Mutations in a nanobody against a DUF928 protein

The target was a DUF928 domain-containing protein from Chroococcales: MKKLFISVLVAALSISYEIEAQTIQNKKKITFSAPTNRKRIPQQISSSMSRGCQRNLPKVTLLTPPEFVGTTTSKQTEVFIYFQEKPTNSPIYLTLSKFDESQAIIEKQVEIAQEGVTKIQLPIELEVDQIYQWSITLVCQSHPKRIDENEEVSGLIERVDLPPVLSRKINQASTWEQANLYASQGIWHESLKFTQNTPQFNELLKQVGIKIEKRQI

The starting nanobody, numbered sequentially along its chain rather than by an antibody scheme, was: QVQLVESGGGLVQAGGSLKVSCAASGRTDSIAATAWFRQAPGKEREFVSGILPLGSTYYADSVKGRFTISRDNTKNTVSLQMDSLKPEDTAVYYCAAMEGWLIKYDKPSDYDYWGQGTQVTVSS

The predicted pose of the binder on its target:
Amino acid sequence: MKKLFISVLVAALSISYEIEAQTIQNKKKITFSAPTNRKRIPQQISSSMSRGCQRNLPKVTLLTPPEFVGTTTSKQTEVFIYFQEKPTNSPIYLTLSKFDESQAIIEKQVEIAQEGVTKIQLPIELEVDQIYQWSITLVCQSHPKRIDENEEVSGLIERVDLPPVLSRKINQASTWEQANLYASQGIWHESLKFTQNTPQFNELLKQVGIKIEKRQI
Amino acid sequence: QVQLVESGGGLVQAGGSLKVSCAASGRTDSIAATAWFRQAPGKEREFVSGILPLGSTYYADSVKGRFTISRDNTKNTVSLQMDSLKPEDTAVYYCAAMEGWLIKYDKPSDYDYWGQGTQVTVSS
Repeated sequence: MKKLFISVLVAALSISYEIEAQTIQNKKKITFSAPTNRKRIPQQISSSMSRGCQRNLPKVTLLTPPEFVGTTTSKQTEVFIYFQEKPTNSPIYLTLSKFDESQAIIEKQVEIAQEGVTKIQLPIELEVDQIYQWSITLVCQSHPKRIDENEEVSGLIERVDLPPVLSRKINQASTWEQANLYASQGIWHESLKFTQNTPQFNELLKQVGIKIEKRQI
Repeated sequence: QVQLVESGGGLVQAGGSLKVSCAASGRTDSIAATAWFRQAPGKEREFVSGILPLGSTYYADSVKGRFTISRDNTKNTVSLQMDSLKPEDTAVYYCAAMEGWLIKYDKPSDYDYWGQGTQVTVSS
């Protein structure tokens, strides 16, 4: 009788403690600190609409800062995009070019399995301290040879190095600590990577002014 | 595996025009770049022109403004329109395809698949 009562009380206290810990985790604040040496970008980098395509192409948003160049420290660079709805019957291409060069160096078809956030790994290793333009192009099926009829959204990315001391600190950190360290250093793409599936992912988007338009009911 | 078949070579007078075509078959969805190279007798194979899947194009300086590369995705065909031909354009023209993701398109060693070549001869 007393052992069963104590076991039930311990189980109830353990459940209450787990609920409180979950609430504390969800209240963690992340702050993105844009670097003082950040590079600003032209306002022309935004979504476009094709005039010759039917309006069944879903809206895509690049999850990158709209007013300055987002950075990465990864050799295997990952970028994030948002689809308002799953694209169907529309080939999706990732394009990459050096910012000061007009010609694309990569034009790769990518698979989008679902609406919402998709992670794309860039197919090459970026050069350190080189700014690239990356784009998502939805090919209009009526006019596959006319680029001005496709829907295209562009952004900028730059690979940077971290000091070795900071890099070692990040490698030893928990996922939350990695996210917080990257955000405090103004490293955009890894801040998103280490906040995936958490409320802090959306907090970061708001902090740099990324607007996501969900489908209306 | 990708197979490439060239067609359209031949003999033409200087100042004339010729179109060569490259039909691709097999697993073409993995191609990162398609290019034309040429080889004159006793010379190394040289880059002429290249095209990416969405239609971004590259040209050797010697052919800029005279040659036009294009893609027809419905036929899986890449074509090279050659205008204002000169005797020095005489060569075997090769179609090549790259699966690798490289940022340099002018090195023959980076291309994984090659066609048999088609002879282009420009007479004086």

All structures and effects on binding described here were computed, and none was measured in an experiment.

1. The L52R variant was predicted to bind far less tightly than the starting nanobody, the initial working design. Leu52, in CDR2, had rested against the target's Ala104, Ile105 and Glu107, where a loop runs into a strand. With arginine, no reliable binding mode emerged. The nearby glutamate might seem a natural partner, but a long, charged side chain probably suited this partly nonpolar patch poorly.

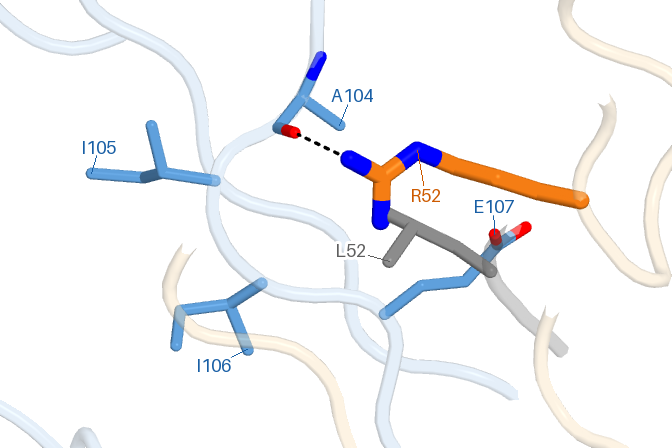
L52R near the target's Ala104, Ile105 and Glu107, with the old side chain in gray, the new one in orange and target residues in blue. These views use one predicted model apiece and draw its polar contacts as dashes; a bond that most other predictions lack is treated as absent in the text.

2. L52G appeared to compromise predicted binding. Glycine only grazed the target's Glu107, and the binder's Leu54 and Tyr58 lost their hydrogen bonds to Glu107 and the Ala104 backbone, respectively. New packing by the binder's Pro53 and Tyr58 did not make up the difference. Leu52, which was retained, probably both filled space and held CDR2 in register for those bonds.

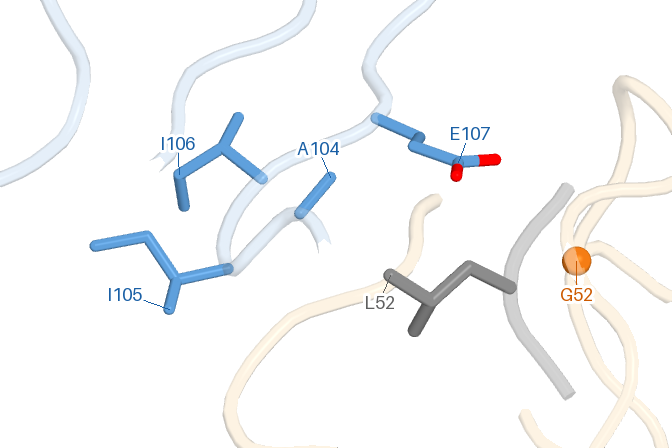
L52G beside the target's Ala104, Ile105, Ile106 and Glu107.

3. L54N was computed to be strongly destabilizing for binding. Leu54, also in CDR2, had lain across the target's Tyr93, Glu107 and Thr137, all strand residues, while its backbone hydrogen-bonded to Glu107. The variant could not be placed on the target with confidence. Asparagine is close to leucine in shape, so the likely cost was putting a polar amide where a hydrocarbon had covered the sheet.

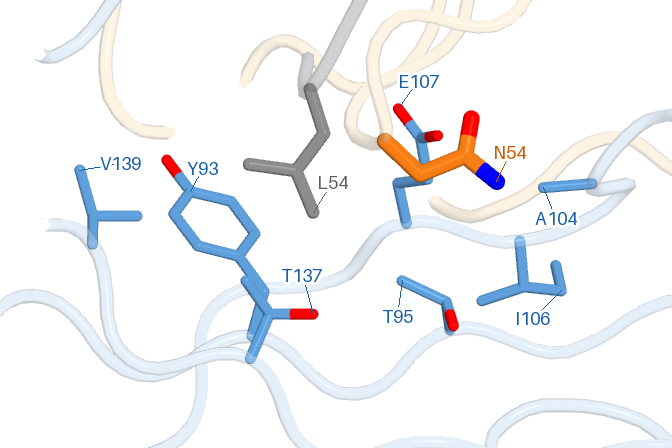
L54N, overlaid on the earlier pose, with the target's Tyr93, Glu107, Thr137 and Val139.

4. For the variant combining L54W and S56R, predicted affinity fell steeply relative to the working design. Tryptophan added considerable bulk at the leucine's site, while arginine replaced a small CDR2 serine that had hydrogen-bonded to the target's Glu107. No dependable complex was obtained. Crowding around that glutamate was a plausible cause, although either mutation could have been responsible.

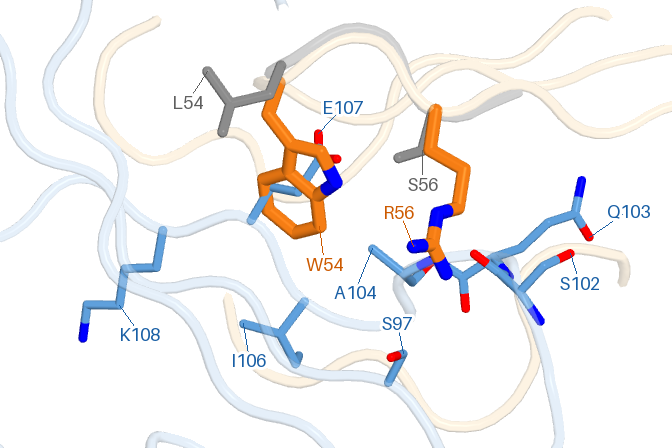
L54W and S56R, superimposed on the earlier pose, near the target's Gln103, Ala104, Glu107 and Lys108.

5. The Y58T variant was expected to bind much more weakly than the working design. Tyr58, in CDR2, had leaned on the target's Gln103 and hydrogen-bonded to the backbone of Ala104. With threonine, the binding orientation became uncertain. Threonine keeps a hydroxyl but has neither the ring nor the reach, so it presumably could not engage this target loop in the same way.

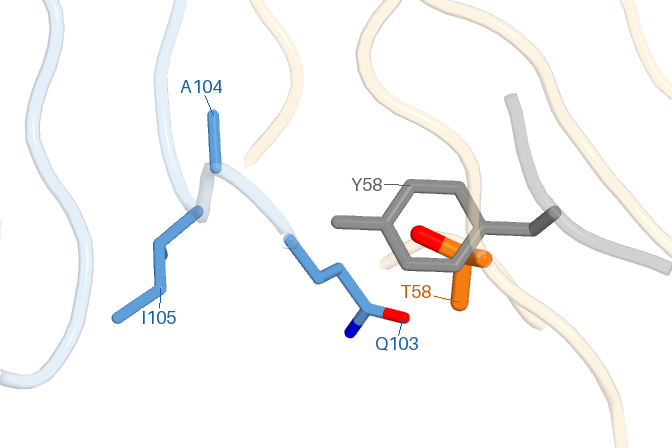
Y58T beside the target's Gln103, Ala104 and Ile105.

6. Together, M98A, G100R and W101Y, all in CDR3, appeared to boost predicted binding. Positions 98 and 100 made no persistent target contact before or after. Tyr101 kept the tryptophan's packing against the target's Ile106, Lys108 and Pro123, but not Glu107. Elsewhere, the binder's Pro53 gained contact with the target's Tyr93, while its Ile103 and Tyr105 stopped packing against the target's Ile105. These contacts did not readily explain the gain. All three mutations entered the working design.

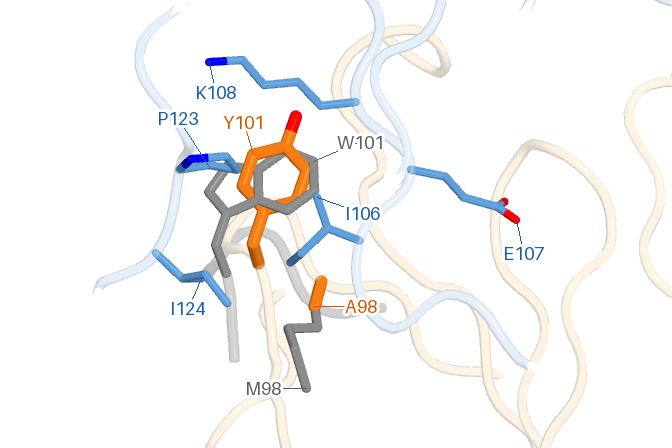
W101Y and M98A, shown with the target's Ile106, Glu107, Lys108 and Pro123.

7. The combination of L52R, Y101N and L102M was computed to be severely destabilizing for binding. It removed the binder's Leu52 from the target's Glu107 and the Tyr101 ring from Ile106, Lys108 and Pro123, while Leu102 had only brushed the target. No convincing arrangement of the two proteins resulted. L52R had been very damaging alone, so little could be learned about the other two mutations.

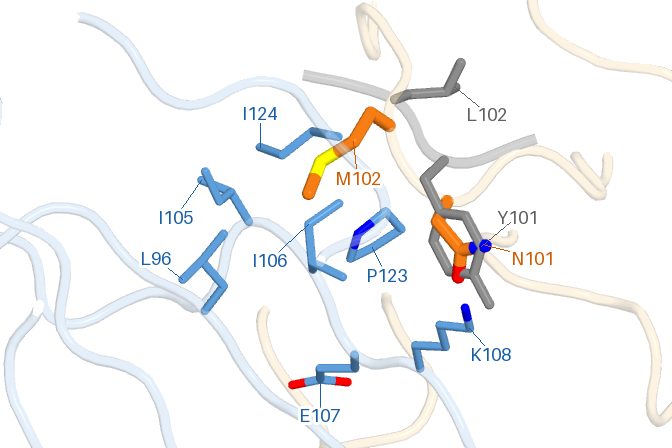
Y101N and L102M, overlaid on the earlier pose, near the target's Ile105, Ile106, Lys108 and Pro123.

8. For the Y101W variant, predicted affinity stayed about level with the working design. The restored tryptophan covered the target's Ile106, Lys108 and Pro123 and reached Glu107 again. The binder's Gly55 gained a backbone hydrogen bond to Glu107, while Pro53 left the target's Tyr93. Either ring evidently served, which suggested that the gain in variant 6 owed more to M98A, G100R or both, perhaps through the shape of CDR3. Tyr101 stayed in the working design.

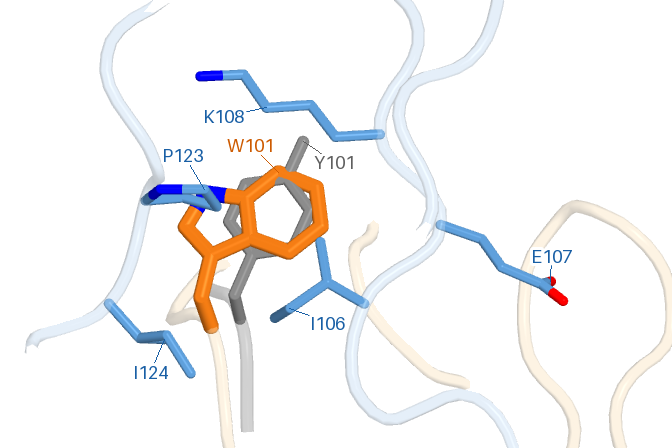
Y101W against the target's Ile106, Glu107, Lys108 and Pro123.

9. The L102P variant was predicted to bind far less tightly than the working design. Leu102 had made only glancing contact with the target's Ile105 and Ile106, yet proline left the complex without a trustworthy model. So little lost packing could hardly account for that. Proline restricts the backbone and removes an amide hydrogen, and it may have distorted CDR3 right beside Tyr101.

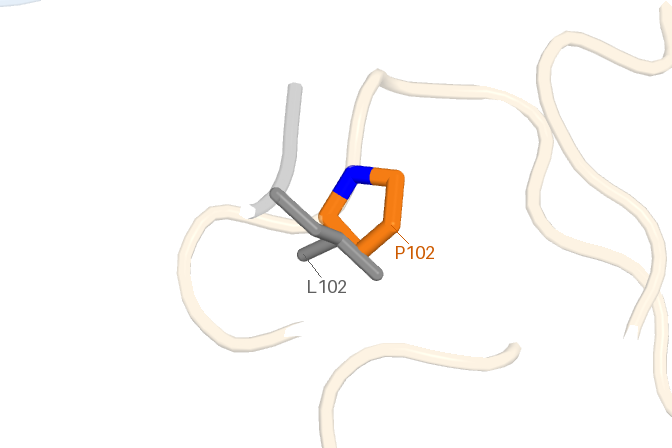
L102P, with no target residue near enough to be drawn.

10. Y101K appeared to compromise predicted binding severely. The binder's tyrosine had sat against the target's Ile106, Lys108 and Pro123, and with lysine no well-defined binding mode was found. Since tyrosine and tryptophan had performed alike, this patch probably called for a broad, uncharged ring. Lysine offered little flat surface and would have brought a positive charge close to the target's own Lys108.

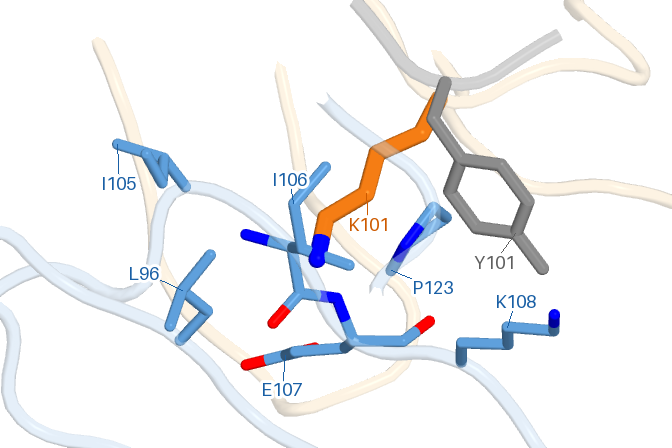
Y101K, superimposed on the earlier pose, with the target's Ile106, Lys108 and Pro123.

11. The CDR2 pair P53L and T57N was modelled as strongly destabilizing for binding. Pro53 had touched the target's Tyr93, and Thr57 had hydrogen-bonded through its backbone to the target's Gln103. The variant had no credible placement on the target. Asparagine could in principle make the same backbone bond, so a change in loop shape, perhaps from losing the rigid proline, seemed plausible. Neither mutation was tested alone.

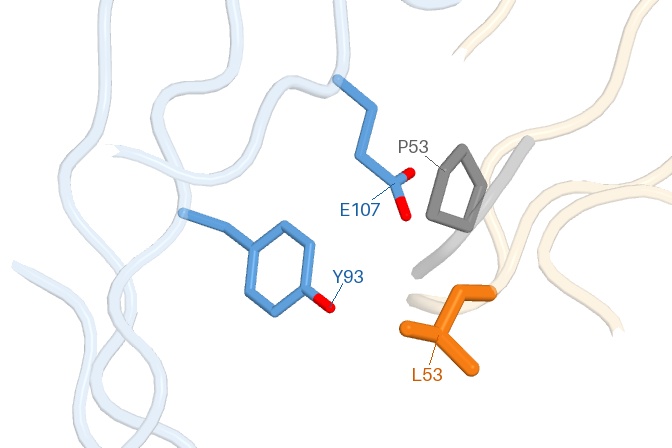
P53L near the target's Tyr93 and Glu107.

12. For the variant carrying I103M and S109E, both in CDR3, predicted affinity rose sharply. Ile103 had only skimmed the target's Ile124, whereas Met103 packed against Ile105, Ile124 and Tyr132. Position 109 had no lasting target contact with either side chain. The binder's Gly55 also gained a backbone hydrogen bond to the target's Glu107, and Pro53 lost contact with Tyr93. The longer, flexible methionine plausibly fitted this hydrophobic cluster better, but a contribution from Glu109 could not be excluded. Both mutations were carried forward.

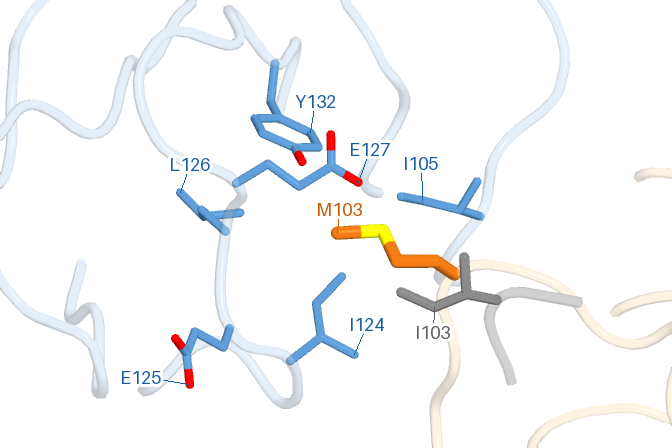
I103M among the target's Ile105, Ile124, Leu126 and Tyr132.

13. The L102F variant was predicted to bind more tightly than the working design. Leucine had lightly touched the target's Ile105, Ile106 and Ile124, and phenylalanine just as lightly touched Ile105 and Ile124, so direct contacts did not explain the improvement. Given the result with proline, this position may have acted mainly by shaping CDR3 between Tyr101 and Met103. Phe102 joined the working design.

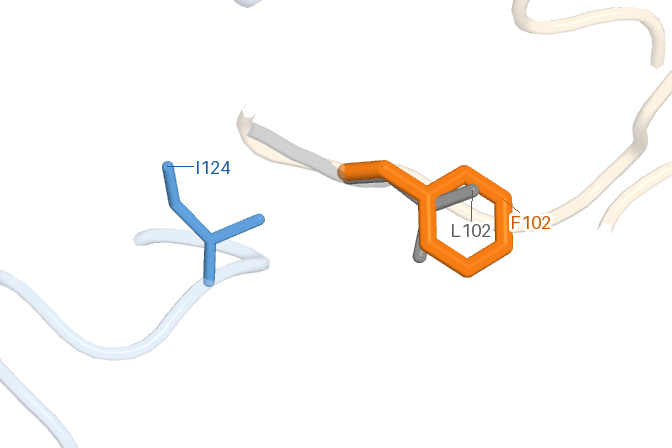
L102F beside the target's Ile124.

14. In combination, L54V, Y101F and F102N appeared to weaken predicted binding greatly. Valine shortened the side chain that had spanned the target's Tyr93, Glu107 and Thr137. Phenylalanine kept a ring at binder position 101 but lacked the hydroxyl, and asparagine replaced the newly acquired Phe102 with a small polar group. The complex could no longer be modelled with confidence, and the loss could not be assigned to any one mutation.

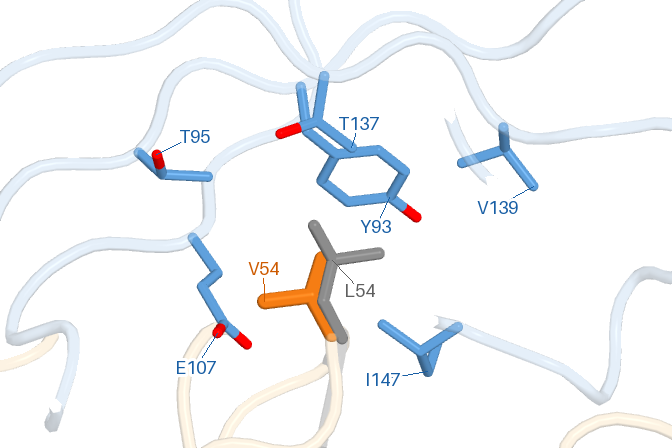
L54V, overlaid on the earlier pose, with the target's Tyr93, Glu107, Thr137 and Val139.

15. L54A was computed to be strongly destabilizing for binding. Ala54 still touched the target's Tyr93 and Glu107 and kept the backbone hydrogen bond to Glu107, but it no longer reached Thr137, and the nanobody shifted on the target. That bond was evidently not enough. Taken with the asparagine result, this suggested that both the length and the nonpolar character of leucine helped seat CDR2. The working design kept Leu54.

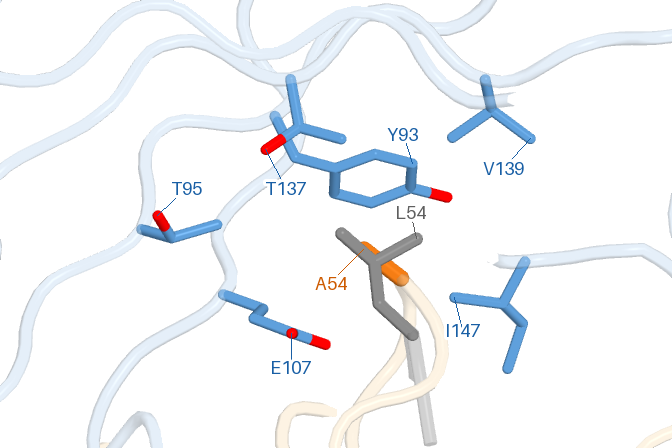
L54A facing the target's Tyr93, Glu107, Thr137 and Val139.

The best design overall was variant 13, which carried M98A, G100R, W101Y, L102F, I103M and S109E and was predicted, with a confidently modelled interface, to bind far better than the starting nanobody: QVQLVESGGGLVQAGGSLKVSCAASGRTDSIAATAWFRQAPGKEREFVSGILPLGSTYYADSVKGRFTISRDNTKNTVSLQMDSLKPEDTAVYYCAAAERYFMKYDKPEDYDYWGQGTQVTVSS

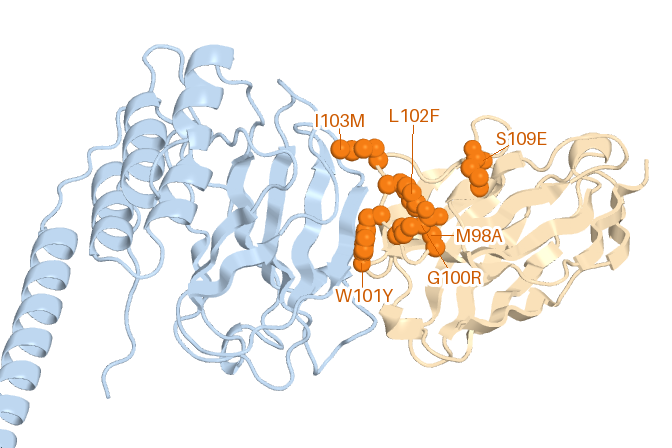
The final complex, with the target in pale blue, the binder in pale orange and the side chains that differ from the start as orange spheres.

The predictions favored a binder that engaged the target's Gln103 to Lys108 stretch with both CDR2 and CDR3. In CDR2 they favored leucine at 52, against the target's Ala104, Ile105 and Glu107, and leucine at 54, across Tyr93, Glu107 and Thr137. The target's Glu107 was also held by hydrogen bonds from Ser56 and the backbones of Leu54 and Gly55, while Tyr58 and the Thr57 backbone secured the target's Gln103 and Ala104 loop. Every variant that altered CDR2 fared worse.

In CDR3 the predictions favored tyrosine or tryptophan at 101, over the target's Ile106, Lys108 and Pro123, and phenylalanine at 102. The best design also placed a flexible, hydrophobic methionine at 103 against the target's Ile105, Ile124 and Tyr132, and its Tyr105 hydrogen-bonded to the target's Ile105 backbone. Ala98, Arg100 and Glu109 accompanied gains without steady target contacts, and their individual roles remained unresolved. The predictions argued against positive charge at binder positions 52 and 101, smaller side chains at 52, 54 and 58, a polar amide at 54, and proline at 102.